Student: The target is a GIY-YIG domain-containing protein from Bacteroidota.

Target sequence: MEFIVYILFSESKNKFYIGYTSNLQERIIRHNQKSKGFTGNVKDWKVVYTQKHETKELAHKRELQIKSWKSRIKIKQLISKED

Starting nanobody: EVQLVESGGGVVQPGGSLRLSCAASGFTFRNYYMHWVRQAPGKGPEWVSSILARDGVTLYADSVKGRFTISRDNSKNTLYLQMNSLRPEDTALYYCARTLGIALEILENGGGFDYSSQGTLVTVSS

Here is the predicted structure of the unmutated complex.
């Protein structure tokens, strides 16, 4: 079972969201549904970055690392980074 | 100029297999999310599968899970779709497409692509 760190972007909010999941397809649908929570207020979230991890713990550690940057510039650099 | 050229379509019996290829040129292939979409006669586009850039994360429509495998070879700028256990309802024009992200419109409507190929016909009949 793989775990995926992902970054969403909403053009209408001009905001990023960082999370992880074991089922990215269901998570994309959920984030764009009319639901409560941070991402449920808009329906234009799209996935702009993913990174696979072998365990939940590694994915969570990576999620927290990215969140700790508190930097749109570093997030944009990560999204556009080539191999 | 951006080009996506697919091949590998044809006629096959139910239970058979086909492998589609999509050769890319004119852009940095490894940076794009790649998709397979199909359109059956008289119907709208249906998203089939996606493979994301960088990590090669794969997504599949429920109707093809376990039967189809998407893959890519960034050194050859080529996208593939291995289709096994084919059924008559898989009969469609199959085309490949690219994006820089995955919006819900792709999964729900099979649309919203930056660029799409012309398509190759797959016919499954006995």
């Amino acid at each position: 079972m793989e775990f995926i760190v992902y970054i969403l972007f909403s053009e209408s909010k001009n905001k990023f969201y960082i999370g992880y999941t074991s089922n990215l397809q269901e998570r994309i649908i959920r984030h764009n549904q009319k639901s409560k929570g941070f991402t449920g207020n808009v329906k234009d979230w799209k996935v702009v970055y993913t990174q696979k991890h072998e365990t939940k713990e590694l994915a969570h550690k990576r999620e927290l690392q990215i969140k700790s940057w508190k930097s749109r510039i570093k997030i944009k650099q990560l999204i556009s980074k080539e191999d | 100029e951006v080009q996506l050229v697919e091949s590998g379509g044809g006629v096959v019996q139910p239970g058979g297999s086909l492998r589609l290829s999509c050769a890319a040129s004119g852009f940095t292939f490894r940076n794009y999310y790649m998709h397979w979409v199909r359109q059956a006669p008289g119907k709208g586009p249906e998203w089939v599968s996606s493979i994301l850039a960088r990590d090669g994360v794969t997504l599949y429509a429920d109707s093809v899970k376990g039967r189809f495998t998407i893959s890519r070879d960034n050194s050859k700028n080529t996208l593939y779709l291995q289709m096994n256990s084919l059924r008559p309802e898989d009969t469609a024009l199959y085309y490949c497409a690219r994006t820089l992200g995955i919006a819900l419109e792709i999964l729900e409507n099979g649309g919203g692509f930056d660029y799409s190929s012309q398509g190759t016909l797959v016919t499954v009949s006995s």

All structures and binding effects here come from computation rather than measurement.

What does Val57→Trp in the binder do?

Tutor: Predicted binding is essentially unchanged. Valine rests against target Ile4 and Lys52, and tryptophan also reaches Glu2 and Leu24, to no evident benefit. The starting design stays as the reference, the best so far, on which each step builds.

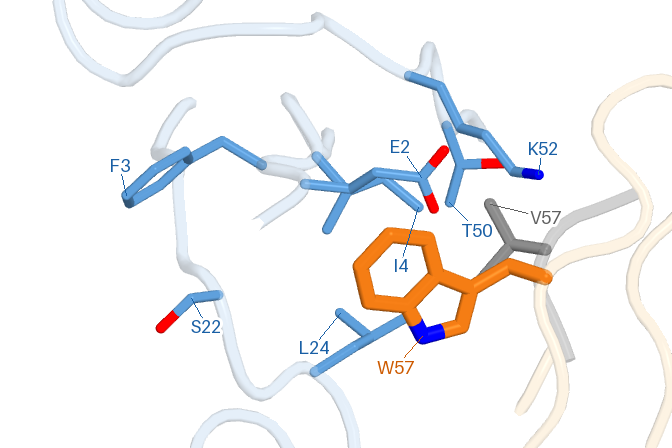
Val57→Trp near target Glu2, Ile4, Leu24 and Lys52, with the old side chain gray, the new one orange and target residues blue. Dashes in these pictures mark polar contacts in a single prediction; only those that persist from model to model count as bonds in the text.

Student: What about Arg54→Glu?

Tutor: It gives a far poorer predicted binder and is dropped. Arginine lies against target Tyr49 and hydrogen-bonds to the Leu78 backbone. The variant cannot be placed reliably, perhaps because glutamate cannot donate that bond and brings negative charge near the target's acidic tail.

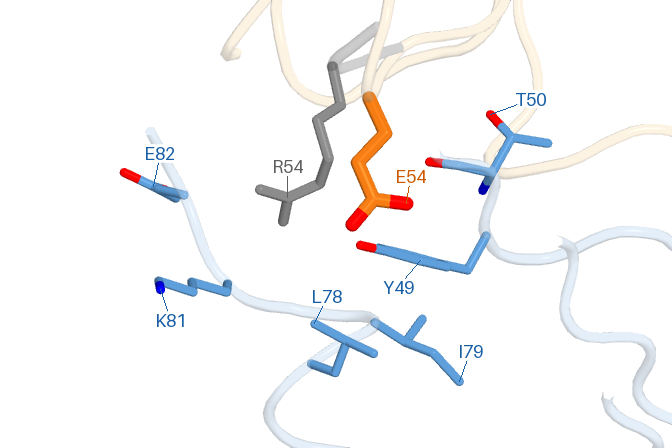
Arg54→Glu, overlaid on the earlier pose, near target Tyr49, Leu78 and Glu82.

Student: And Asn31→Arg with Ala103→Thr?

Tutor: The modelled interface improves, making this the reference. Binder position 31 trades a hydrogen bond to target Glu82 for packing against it, while Thr103 touches target Lys46 as alanine did. These contacts don't reveal which substitution helps.

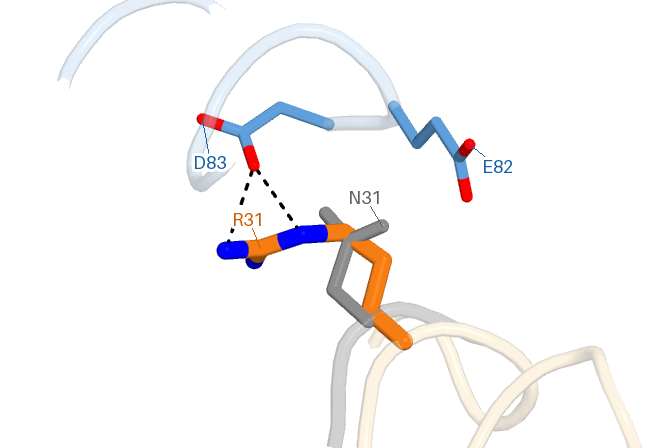
Asn31→Arg beside target Glu82 and Asp83.

Student: How do Asp55→Asn and Leu107→Gln fare?

Tutor: Predicted binding is much weaker, so neither stays. In the reference, Asp55 meets target Lys52 on a strand and Leu107 covers target Ile28 on a helix. Putting polar glutamine against isoleucine could be costly, but the variant's placement is uncertain and either substitution may be responsible.

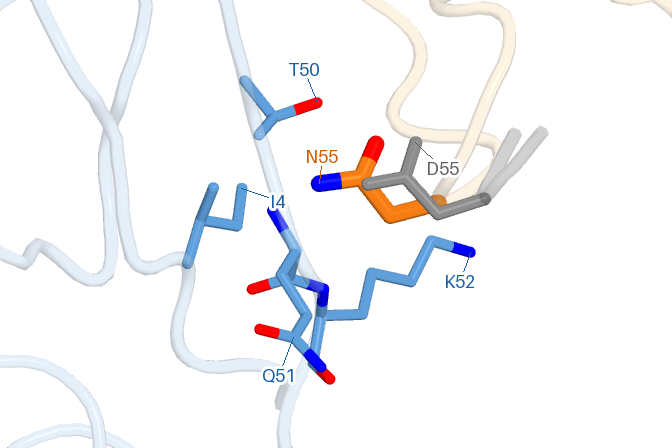
Asp55→Asn, overlaid on the earlier pose, near target Gln51 and Lys52.

Student: The next step pairs Arg31→Lys with Arg54→Tyr.

Tutor: That is expected to hurt, and both arginines remain. Lys31 only grazes target Glu82, where Arg31 packed. Tyr54 now leans on that glutamate and binder Tyr33 gains a bond to the target's Val48 backbone, but these apparently don't compensate.

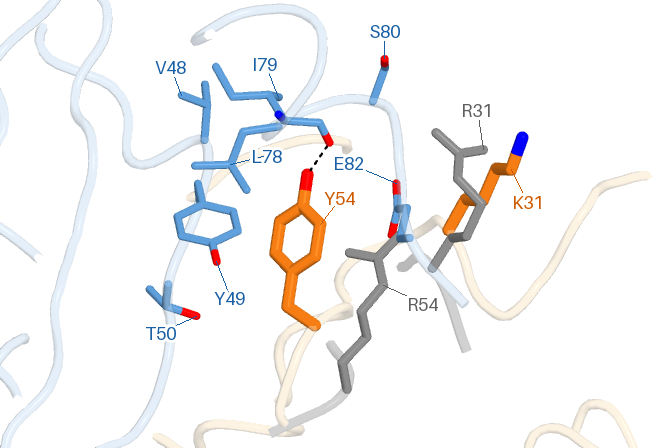
Arg54→Tyr and Arg31→Lys near target Tyr49, Leu78 and Glu82.

Student: What happens with Leu52→Ile and Thr103→Val?

Tutor: The modelled interaction gets weaker, so the reference holds. Ile52 largely loses leucine's contact with target Thr50, while Val103 still meets target Lys46. Binder Ile102 also comes away from target Ile28, though other contacts form, leaving the cause unclear.

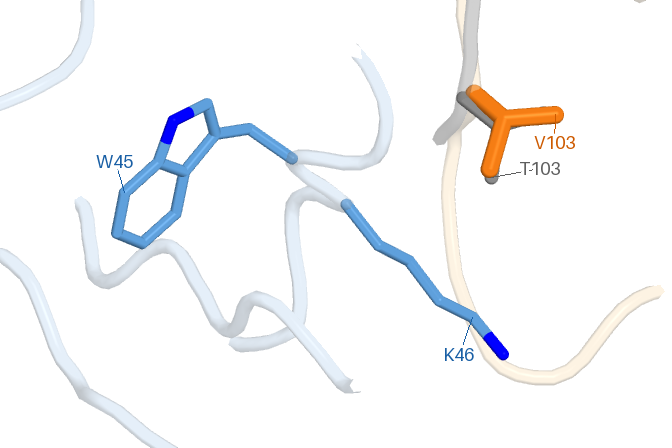
Thr103→Val beside target Trp45 and Lys46.

Student: And Leu52→Val with Leu100→Thr?

Tutor: This is a better predicted binder and becomes the reference. Leu100 hardly reached the target, whereas Thr100 hydrogen-bonds to its Lys46, and binder Tyr33 bonds to the target's Val48 backbone. Since Val52 only brushes target Thr50, the new polar contacts are a plausible explanation, though neither substitution is isolated.

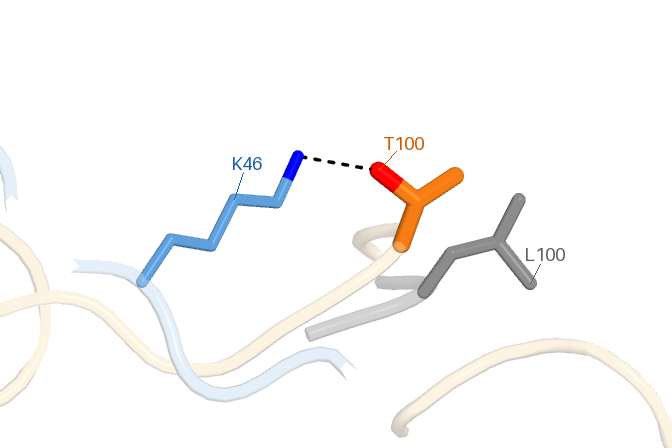
Leu100→Thr beside target Lys46.

Student: What do Asp55→Gly and Gly56→Ala do?

Tutor: The modelled interface deteriorates, and the pair is discarded. Asp55 packed against target Gln51 and Lys52 and hydrogen-bonded to their backbone, while glycine makes no lasting contact. Ala56 picks up a backbone bond to target Lys52, seemingly too little to replace the aspartate.

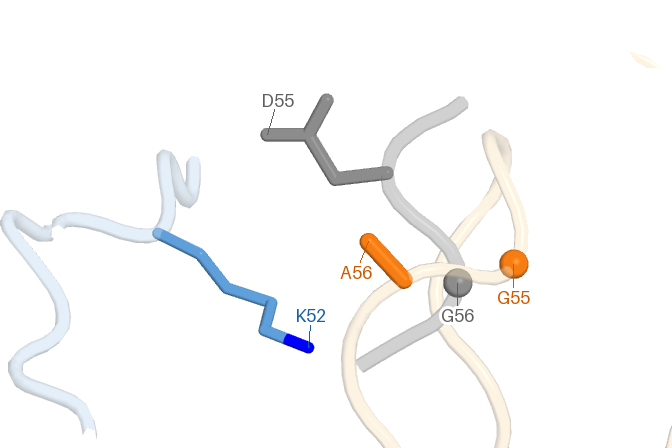
Asp55→Gly and Gly56→Ala near target Lys52, with the old binder overlaid on the new pose.

Student: How about Val52→Thr alone?

Tutor: Predicted binding is stronger, and this is the new reference. Threonine has nearly valine's shape, but a hydroxyl replaces a methyl, turning a marginal contact with target Thr50 into a hydrogen bond. That bond likely explains the gain.

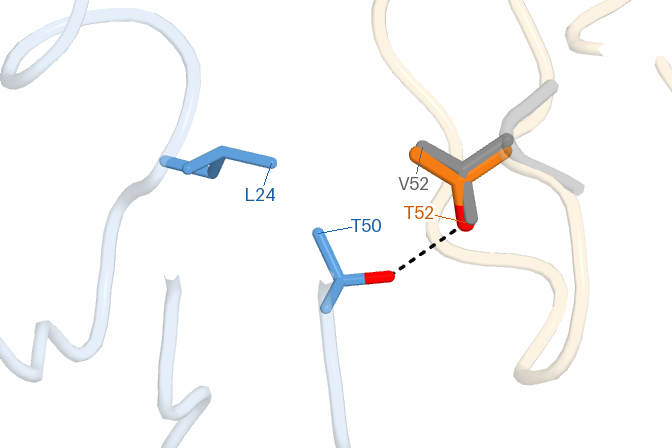
Val52→Thr near target Leu24 and Thr50.

Student: What follows from Asp55→Trp and Gly101→Gln?

Tutor: The modelled interaction gets much weaker, so both are left behind. Trp55 still touches target Gln51 and Lys52 but lacks aspartate's side-chain bond to the backbone there. Gln101 bonds to target Lys46 while binder Thr100 lets go of it, suggesting competition. Binder Tyr33 also loses its bond to target Val48.

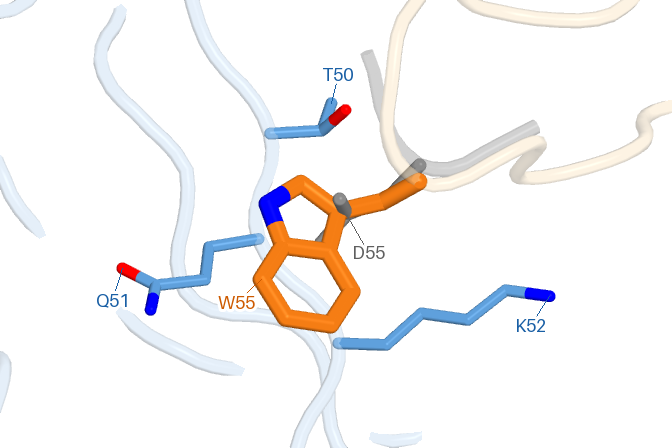
Asp55→Trp beside target Thr50, Gln51 and Lys52.

Student: And Arg54→Tyr with Val57→Ser?

Tutor: It is a poorer predicted binder, leaving the reference in place. Tyr54 loses arginine's hydrogen bond to the target's Lys81 backbone. Small, polar Ser57 gives up most of valine's packing against target Ile4, Leu24 and Lys52. Either loss could matter.

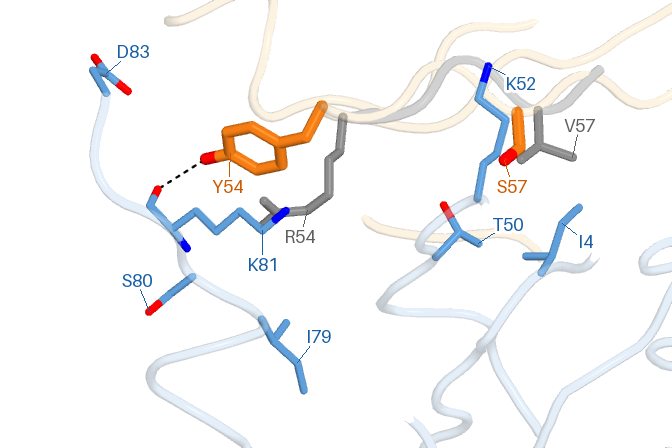
Arg54→Tyr and Val57→Ser near target Ile4, Lys52 and Lys81.

Student: This step combines Tyr33→Phe and Gly56→Arg.

Tutor: Predicted binding stays about level, and the reference is retained. Without the hydroxyl, Phe33 packs against target Val48 instead of bonding to the Val48 and Tyr49 backbone. Arg56 adds a bond from its backbone to target Lys52, so gains and losses may cancel.

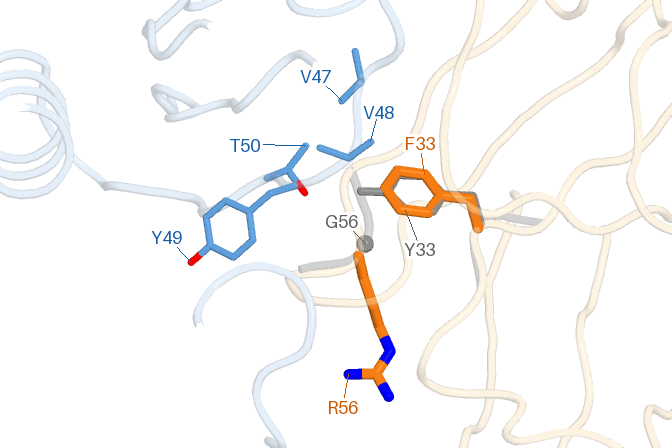
Tyr33→Phe and Gly56→Arg, with target Val48 and Tyr49.

Student: What about Arg30→His and Leu59→Asp?

Tutor: They are expected to hurt badly and are not kept. Arg30 only skimmed target Glu82 and Asp83, while Leu59 rested against target Gln25. No dependable arrangement emerges for the variant, so the cost of burying aspartate's charge is only a possible reason.

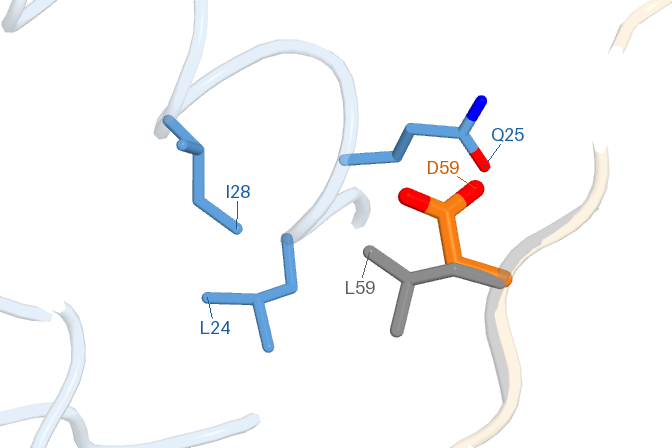
Leu59→Asp, overlaid on the earlier pose, near target Leu24, Gln25 and Ile28.

Student: How does Ile102→Asn fare?

Tutor: Predicted binding is far weaker, so isoleucine stays. It nestles against target Ile28 and Val47 and pairs backbone to backbone with Val47. With asparagine, the complex has no trustworthy geometry, probably because a polar amide suits that hydrophobic patch poorly.

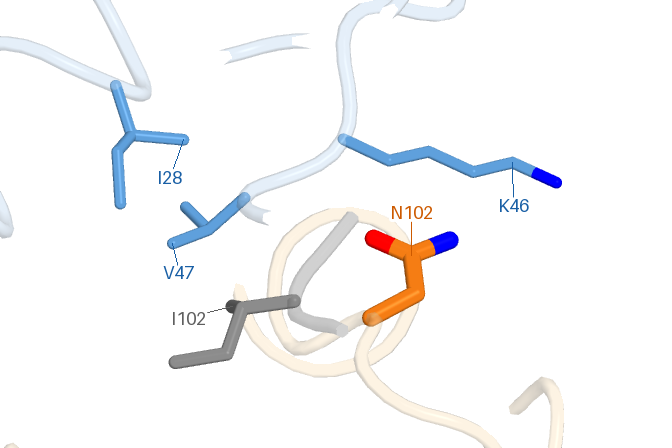
Ile102→Asn near target Ile28, Lys46 and Val47.

Student: And Thr52→Gln with Leu59→Lys?

Tutor: The modelled interface deteriorates sharply, and the reference stands. Thr52 bonded to target Thr50, and Leu59 lay against target Gln25. Glutamine may be too long, or lysine's charge unwelcome, but the new contacts are too uncertain to say.

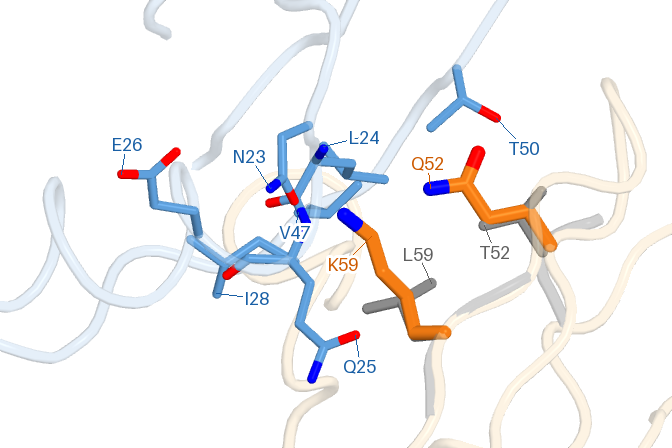
Thr52→Gln and Leu59→Lys, overlaid on the earlier pose, near target Gln25 and Thr50.

Student: What do Thr52→Leu and Thr103→Ser give?

Tutor: A much poorer predicted binder, which is set aside. Leucine touches target Thr50 but cannot hydrogen-bond to it. Ser103 scarcely reaches target Lys46, where threonine packed, and binder Thr100 loses its bond to that lysine. Both sites may contribute.

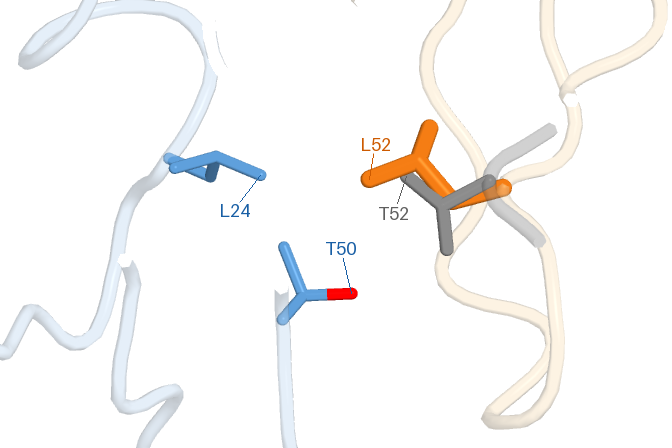
Thr52→Leu near target Leu24 and Thr50.

Student: And Arg54→Val with Thr103→Tyr?

Tutor: The modelled interaction gets far weaker, so neither is adopted. Val54 contacts target Glu82 but lacks arginine's bond to the Lys81 backbone. Tyr103 still meets target Lys46, yet binder Ile102 stops packing against target Val47, perhaps because the bulky ring shifts the loop.

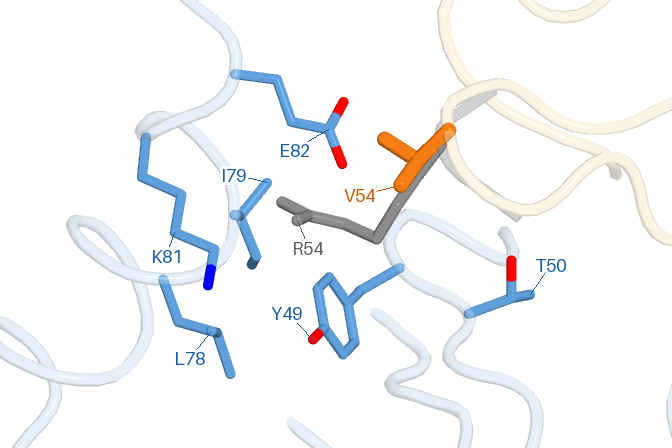
Arg54→Val near target Tyr49, Lys81 and Glu82.

Student: Which design ranks highest overall?

Tutor: The one carrying Asn31→Arg, Leu52→Thr, Leu100→Thr and Ala103→Thr. It is a far better predicted binder than the start, with a confidently modelled interface.

Its sequence: EVQLVESGGGVVQPGGSLRLSCAASGFTFRRYYMHWVRQAPGKGPEWVSSITARDGVTLYADSVKGRFTISRDNSKNTLYLQMNSLRPEDTALYYCARTTGITLEILENGGGFDYSSQGTLVTVSS

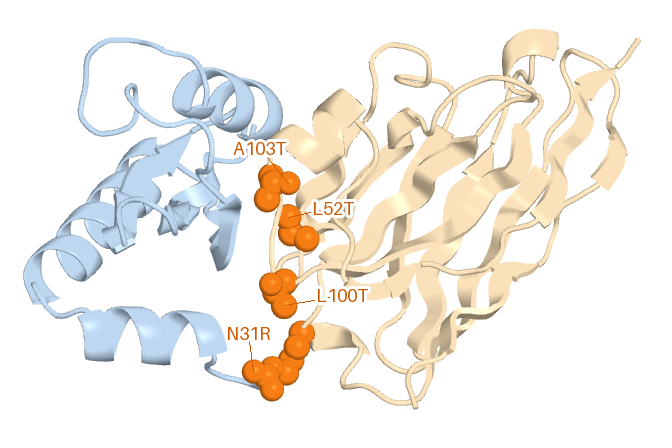
The whole final complex, with the target pale blue, the binder pale orange and side chains that differ from the start as orange spheres.

Student: So what does this target want from a binder?

Tutor: The predictions favor hydrophobic side chains on and beside the target's helix. Binder Ile102 covers target Ile28 and Val47, Leu107 meets Ile28, and Leu104 meets Ile29 and Asn32. Binder Trp47 and Leu59 lie against target Gln25, and Val57 against Ile4 and Leu24, where tryptophan also fits.

Along the target's strands, they favor compact polar side chains: binder Thr52 for target Thr50, Thr100 and Thr103 for Lys46, and Asp55 for the Lys52 backbone. Binder Arg54 supplies a long hydrogen-bond donor for the backbone of the target's tail.

They disfavor asparagine at binder position 102 and glutamate at 54. Charge at 59, polarity at 107 and replacing Asp55 also look risky, though that evidence comes only from paired substitutions.